# Editing a nanobody against AcaC

The only histidine in the target sequence, with a proline on either side, sat in a loop at the site studied here. The target was the bacterial protein AcaC, and the binder was a 122-residue nanobody. The structures were computed, and every effect on binding described below comes from a calculated interface score rather than an experiment.

Target sequence: MIIIQDYINALKKGKIFGSKCNKCGSVTIPPHPVCPDCGNFEMDLFEIKSEGEVKSFTIIYIPPEQFKEESPYIVAIVSLNDGGGSILGRLLEVDPNNPENIKIGMKVKFEPLLKNDKIVVAFRPV

Starting nanobody: QVQLQESGGGLVQAGGSLRLSCAASGNISNIDAMGWYRQAPGKERELVAGISSFGNTAYADSVKGRFTISRDNAKNTVYLQMNSLKPEDTAVYYCAVPRLDRRVPPTLYYYWGQGTQVTVSS

A model of the two together, with the target as the first chain:
Amino acid sequence: MIIIQDYINALKKGKIFGSKCNKCGSVTIPPHPVCPDCGNFEMDLFEIKSEGEVKSFTIIYIPPEQFKEESPYIVAIVSLNDGGGSILGRLLEVDPNNPENIKIGMKVKFEPLLKNDKIVVAFRPV
Amino acid sequence: QVQLQESGGGLVQAGGSLRLSCAASGNISNIDAMGWYRQAPGKERELVAGISSFGNTAYADSVKGRFTISRDNAKNTVYLQMNSLKPEDTAVYYCAVPRLDRRVPPTLYYYWGQGTQVTVSS
């Protein structure tokens, strides 16, 4: 059983974990006891150390209240290189006002942000 | 916010049965699963059973074959049928909803009910 305290404890040691569904391969950060995509309860801890590639993106112009001062920003689905599946996160260091610079297949590196005392899943170009 | 209300606890003799109910209300969209946890005095809270929004179920080994979780989606209510009860099943039973906020970043948190006491006497 994956417990949120294990995730927090790993963060204190500079490690970030998600959960990976044993059935469909979906990766969730923080770890989730049930797969949000297929409902399977067999979830394994998966350490995120990986580079990956952008598979799709969108630009958020009207964000949730907690992020209103950060708009516009880019959200991307990233395919992780070492068999880690795909994950949704923020794409950093690319100007959302110049979307031509966002390329499907561009290589990115996991680099989480500390924002408002929360860890934000994020990536930057390599 | 999600509110959870448990009912159905009580005192029962070993070998007996109880049925727990948990009604969910409030902002109940995007619930991935509902489940039951229990906590005996001096012990950590442990998973008993869960049911996903897709209908998959999971059970702790200690209750497999004796407990059955089910869901009535029209009533947003989850049931735990507890048969062949043993004194070691004595605990406060909590309904729980793990909630994954799918905004970026994805965030997991839990909503808990207030708990219902189950006491199994020898």

Residues are numbered sequentially along each chain, without an antibody numbering scheme. In the starting model, the binder's CDR1 loop met target H32, V34, P36 and F41, while CDR2 lay against target D37 to G39 and F41. CDR3 reached from target H32 and P33 across to F67, L88 and G89. Each candidate was made from, and compared with, the best design so far, called the reference. Edits always refer to binder residues.

Candidate 1. I51A+S52V, both in CDR2, had a negative predicted effect. Binder S52 had rested against target G39 and F41 and formed a hydrogen bond to the G39 backbone, whereas I51 only grazed F41. The candidate could not be placed reliably, so its contacts were unknown. Valine has no hydroxyl to make that bond, but shortening I51 might also have disturbed the loop's support. The reference stayed.

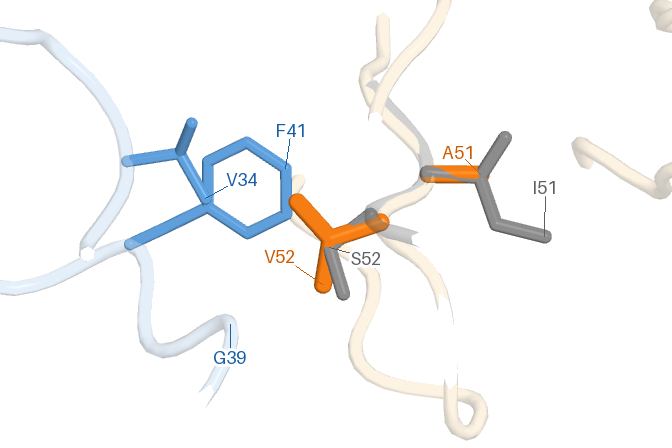
I51A+S52V laid onto the reference pose near target V34, G39 and F41, with old side chains gray, new ones orange and target residues blue. These views use one predicted model apiece and draw its polar contacts as dashes; the discussion ignores those that don't recur across predictions.

Candidate 2. D32I+L108V was computed to be roughly neutral. In CDR1, D32 had hydrogen-bonded to target H32 and touched P36; isoleucine gave up the bond but lay against H32, V34 and P36. In CDR3, the change to valine moved position 108 from target P33 to H32. Nonpolar contact may have compensated for the lost bond, although the two edits could also have offset each other. Neither was kept.

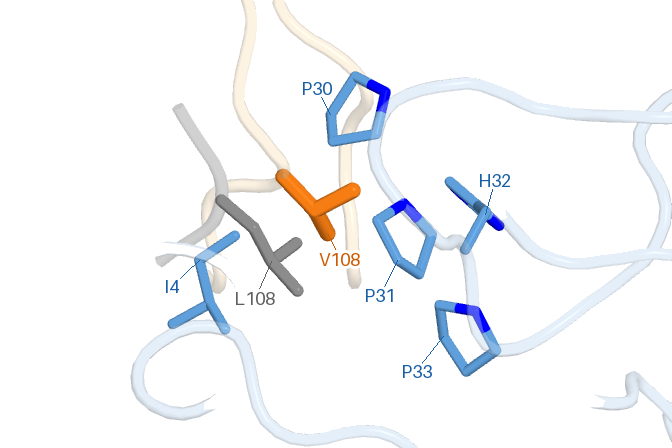
L108V beside target I4, P30, P31, H32 and P33.

Candidate 3. The calculation disfavored L100E+L108H, a pair in CDR3. Binder L100 had covered target T28 and H32, and L108 had touched P33. No dependable pose emerged afterward. Burying a charged or polar group costs its interactions with water, which could explain the result, though neither edit was tested alone. The reference was unchanged.

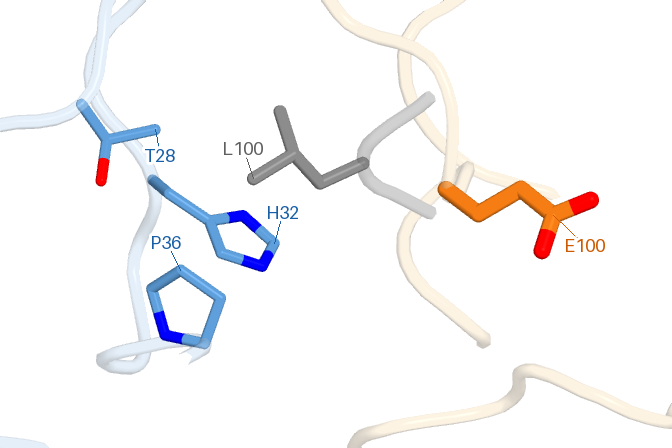
L100E laid onto the reference pose near target T28, H32 and P36.

Candidate 4. F54Y+R99K was superior by the score. In CDR2, tyrosine kept the phenylalanine's contacts with target D37, C38 and G39 and added a hydrogen bond to the D37 backbone. In CDR3, R99 had lacked a consistent partner and K99 merely brushed target H32, while binder L108 gained contact with target P30. Adding a hydroxyl to a ring already seated on the target was a plausible source of the gain, but it was not isolated. Both edits entered the reference.

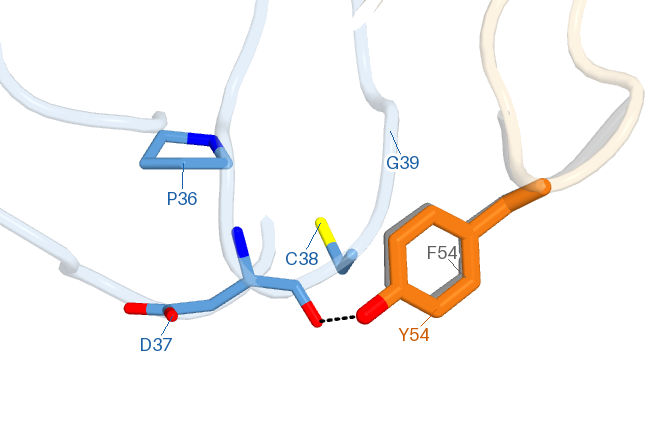
F54Y near target P36, D37, C38 and G39, with the old binder laid onto the new pose.

Candidate 5. For A58I+P98I, the predicted effect was positive. Position 58 in CDR2 still met target F41, now with a larger nonpolar side chain. In CDR3, I98 retained the proline's contacts with target H32 and P33 and also reached I4. Binder L108 lost target P30, and binder Y110 lost P33. Fuller coverage of hydrophobic surface may have outweighed those losses, with each edit's share unknown. This candidate became the reference.

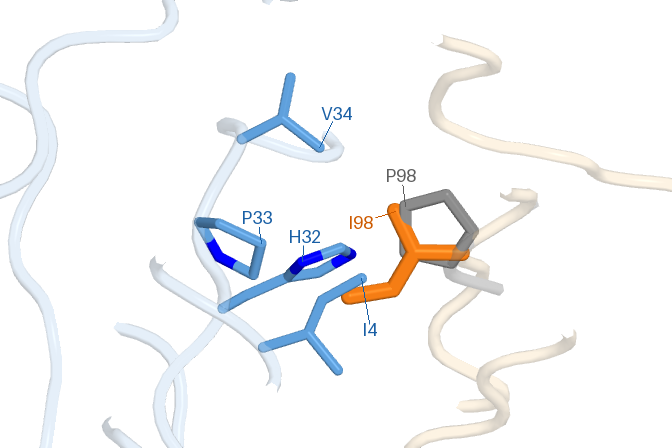
P98I beside target I4, H32, P33 and V34.

Candidate 6. D101G, in CDR3, was expected to hurt binding. The aspartate had only skimmed target Q66, and glycine had no lasting partner. Yet the binder shifted: D32 and R102 both lost target P36, and I98 lost target H32, while L108 gained P33. Such scattered changes suggested that D101 helped hold the loop's shape. The edit was discarded.

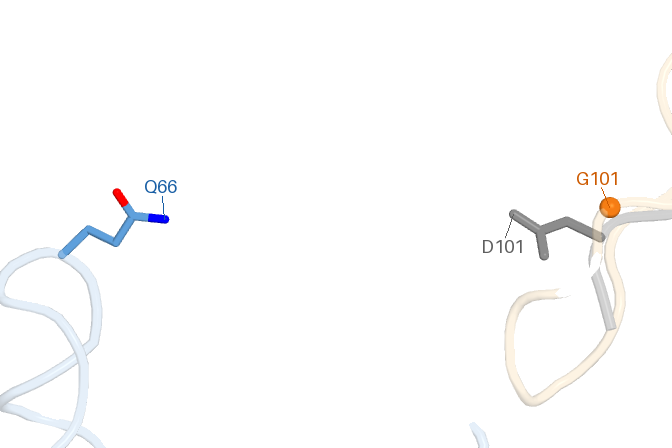
D101G near target Q66.

Candidate 7. D32K, a charge reversal in CDR1, was computed to be unfavorable. The aspartate's hydrogen bond to target H32 disappeared, and lysine made only glancing contact with V34 and P36. As the pose moved, binder I98, V104 and P105 lost target H32, V75 and F67, respectively, although binder P106 gained P30. Unlike the isoleucine tried earlier, the long, charged lysine apparently offered little in exchange for the bond. D32 remained.

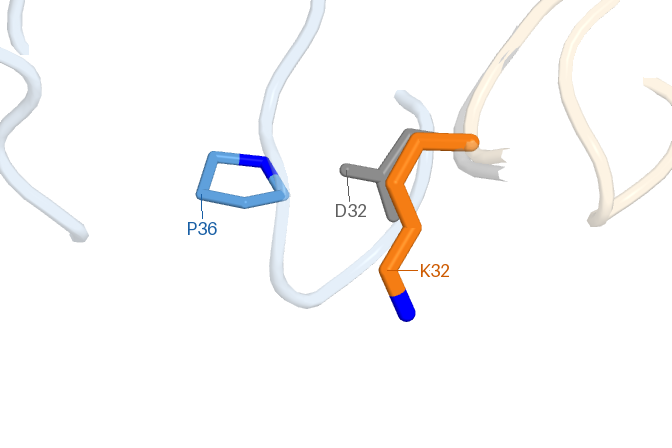
D32K near target P36, with the old binder laid onto the new pose.

Candidate 8. S52L+R103E was strongly disfavored by the calculation. Binder S52 in CDR2 had been bonded to the target G39 backbone, while R103 in CDR3 had scarcely reached target Q66. The model found no reliable placement for this pair. Leucine could not make the serine's bond and might have crowded target G39 and F41, but the charge reversal at 103 could also have contributed. The reference stood.

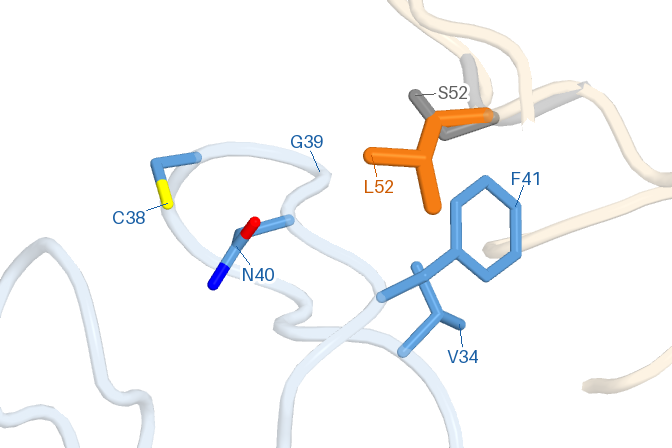
S52L laid onto the reference pose near target V34, C38, G39, N40 and F41.

Candidate 9. S52Y, in CDR2, was inferior by the score. Tyrosine left the serine's place at target G39 and F41, instead touching P33 and hydrogen-bonding to the I2 backbone. In the displaced pose, binder D32 lost target P36 and A33 lost V34 and F41, while binder Y54 gained V34 and I58 gained M1. A hydroxyl on a large ring thus did not substitute for serine's. Together with the valine and leucine results, this suggested that the position needed a small polar side chain. S52 was retained.

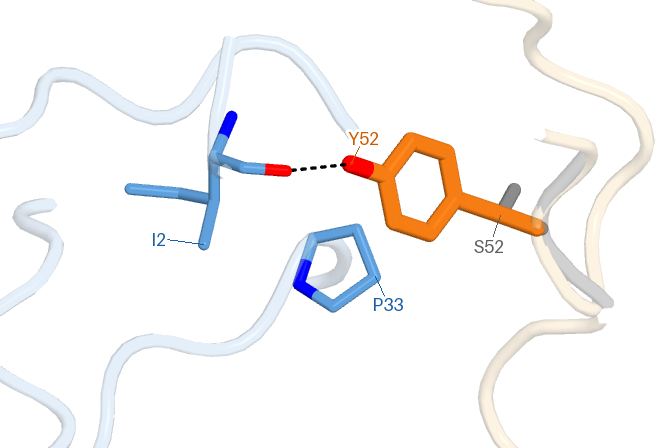
S52Y near target I2 and P33, with the old binder laid onto the new pose.

Candidate 10. V104G, in CDR3, had a large positive predicted effect. In the reference, valine had touched target I60 and V75, with a backbone hydrogen bond to Y73; glycine only grazed L88. Its neighbor, binder P105, exchanged target F67 for V75 and L88, and framework L47 picked up target M1. Glycine takes little room and allows backbone angles that valine resists, so it may have let the proline settle onto the target's strands. The edit was carried into the reference.

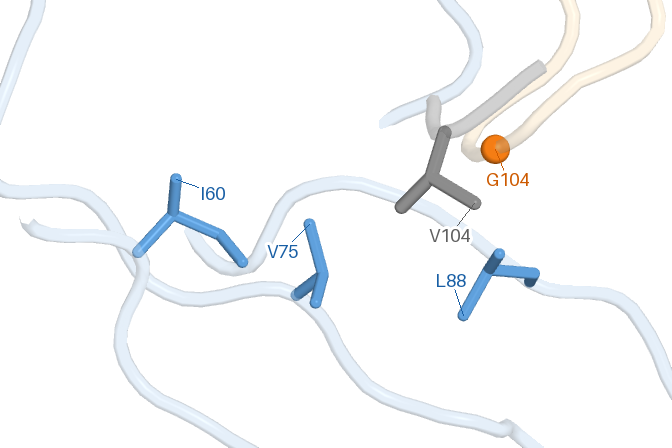
V104G near target I60, V75 and L88.

Candidate 11. L108Y+Y109I, both in CDR3, was computed to be highly unfavorable. By this stage binder L108 nestled against target I4, H32 and I119 and shared a backbone hydrogen bond with I119, while Y109 lay along K118. The candidate had no trustworthy pose. Tyrosine may have been too bulky for the leucine's space, although the change at 109 could also have mattered. Both edits were dropped.

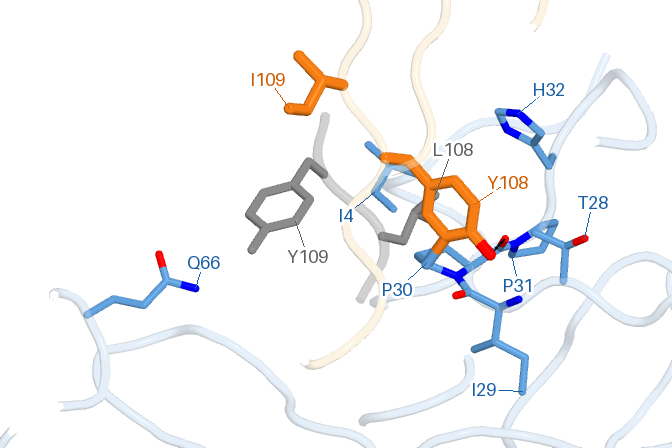
L108Y+Y109I near target I4, T28, I29, P30, P31, H32 and Q66.

Candidate 12. Y110N, in CDR3, was expected to make little difference. Tyrosine had contacted target I4, D117, K118 and I119. Asparagine kept only I4 and the backbone hydrogen bond with D117, while binder L108 gained target P30. The main chain therefore seemed to matter more here than the ring. The reference kept Y110.

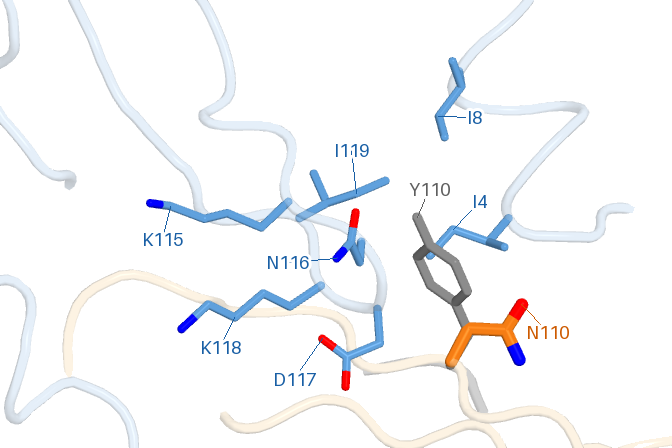
Y110N beside target I4, I8 and K115 to I119.

Candidate 13. The predicted effect of I98M+P106F, both in CDR3, was sharply negative. Methionine held on to target P33 but lost I4 and H32. Binder P106 had touched target V121 and shared a backbone hydrogen bond with it; phenylalanine met P30 instead. Binder P105 also lost target L88 and G89, and D101 lost a hydrogen bond to Q66. New contacts from binder L108 to target P30 and Y110 to P33 did not compensate. Replacing the rigid proline may have unseated the loop, but methionine's part could not be separated. The reference held.

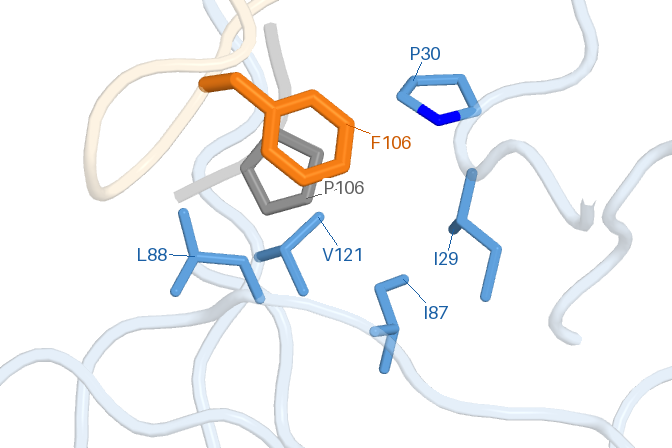
P106F near target I29, P30, I87, L88 and V121, with the old binder laid onto the new pose.

Candidate 14. P105S, in CDR3, was disfavored by the calculation. Proline had spanned target V75, L88, G89 and R90. Serine touched F67 and hydrogen-bonded to R90, while binder P106 picked up target L88. The new bond apparently could not replace the proline's nonpolar surface and backbone restraint. P105 stayed.

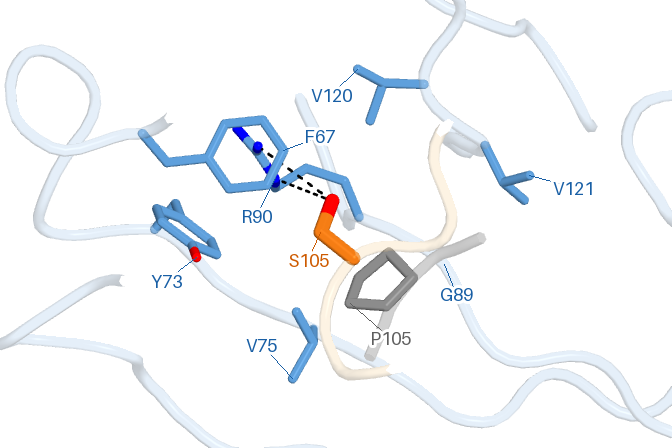
P105S near target F67, Y73, V75, G89, R90, V120 and V121.

Candidate 15. I98L+K99T, both in CDR3, was about level with the reference by the score. Leucine preserved contact with target I4 and P33 but not H32, and threonine brushed H32 as lightly as lysine had. Position 98 seemed to accept either branched hydrophobic residue, and position 99 appeared to contribute little directly. Neither edit was adopted.

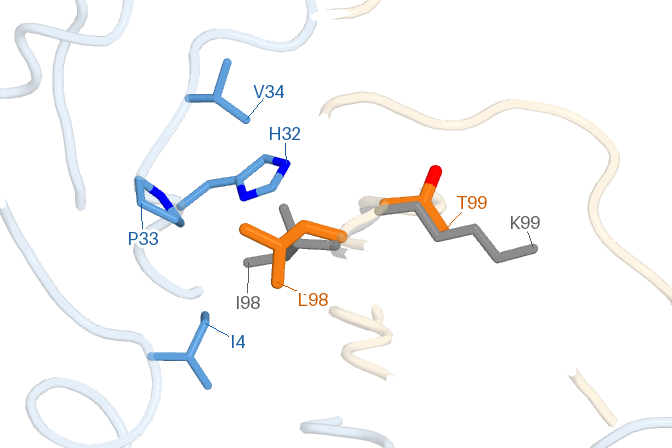
I98L+K99T beside target I4, H32, P33 and V34.

Candidate 16. A33S+Y110F had essentially no predicted effect. In CDR1, serine met target V34 and F41 just as alanine had. In CDR3, phenylalanine reproduced the tyrosine's contacts with target I4 and D117 to I119, including the backbone bond to D117. Binder I58 also gained target M1. Neither hydroxyl appeared important, and the reference was left as it was.

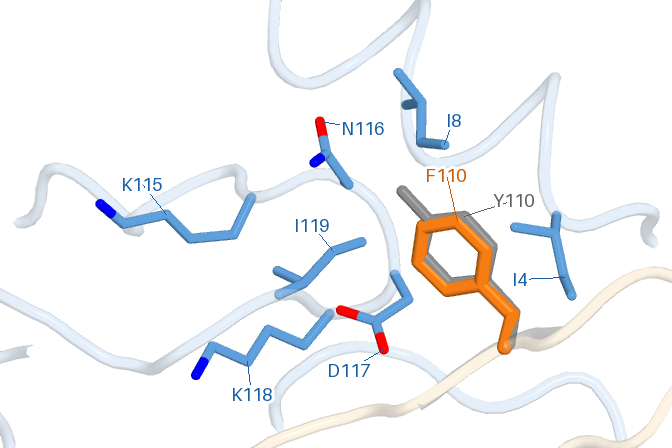
Y110F beside target I4, I8 and K115 to I119.

Candidate 17. I58F+L108Y was expected to hurt binding severely. Binder I58 in CDR2 had leaned on target F41, and L108 in CDR3 had fitted among I4, H32 and I119. No credible pose was obtained. Every candidate with a ring at 108 had fared poorly, whereas valine had been tolerated, suggesting limited room there. Each carried a second edit, however, and here F58 might itself have crowded target F41. The pair was rejected.

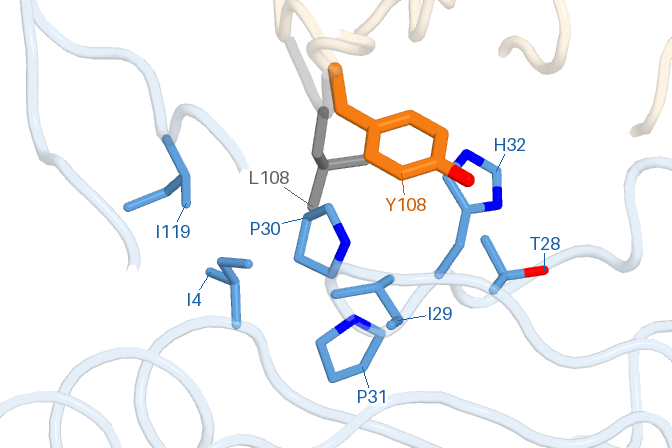
L108Y near target I4, T28, I29, P30, P31, H32 and I119.

The best design overall was candidate 10, carrying F54Y+A58I+P98I+R99K+V104G. It was far superior to the starting nanobody by the score, and its interface was predicted with confidence.

Final nanobody: QVQLQESGGGLVQAGGSLRLSCAASGNISNIDAMGWYRQAPGKERELVAGISSYGNTIYADSVKGRFTISRDNAKNTVYLQMNSLKPEDTAVYYCAVIKLDRRGPPTLYYYWGQGTQVTVSS

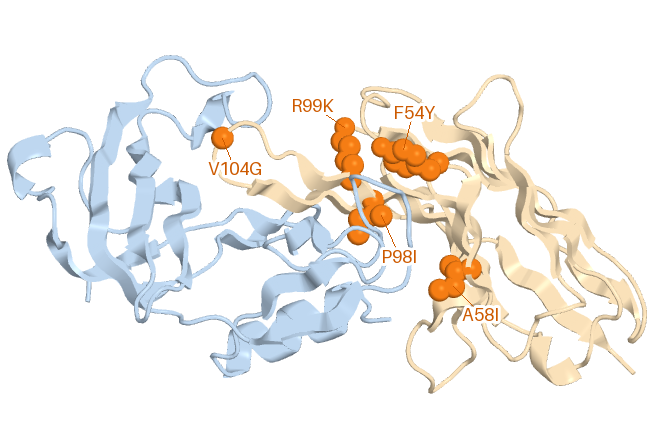
The whole final complex, with the target pale blue, the binder pale orange and side chains that differ from the start shown as orange spheres.

Around target D37 to F41, the predictions favored a small hydrogen-bonding serine at binder position 52, with tyrosine at 54 and isoleucine at 58, though the latter two each arrived with another edit. Around target I4, T28, H32 and P33, they favored branched nonpolar side chains at binder positions 98, 100 and 108. Binder D32 supplied a hydrogen bond to target H32, and isoleucine appeared tolerable in its place.

Along the target's strands, the calculation preferred glycine at binder 104 followed by prolines at 105 and 106. In the final model, P105 covered target V75 and L88 to R90, while the backbones of binder 106, 108 and 110 bonded to target V121, I119 and D117. Binder D101 hydrogen-bonded to target Q66, and R102 formed a salt bridge with D37, although position 102 was never varied. Binder positions 33, 99 and 110 accepted the substitutions tried.

The predictions argued against tyrosine at binder 52, lysine at 32, glycine at 101 and serine at 105, each tested alone. On the weaker evidence of paired edits, they also discouraged nonpolar residues at 52, glutamate at 100, phenylalanine at 106 and aromatic rings at 108.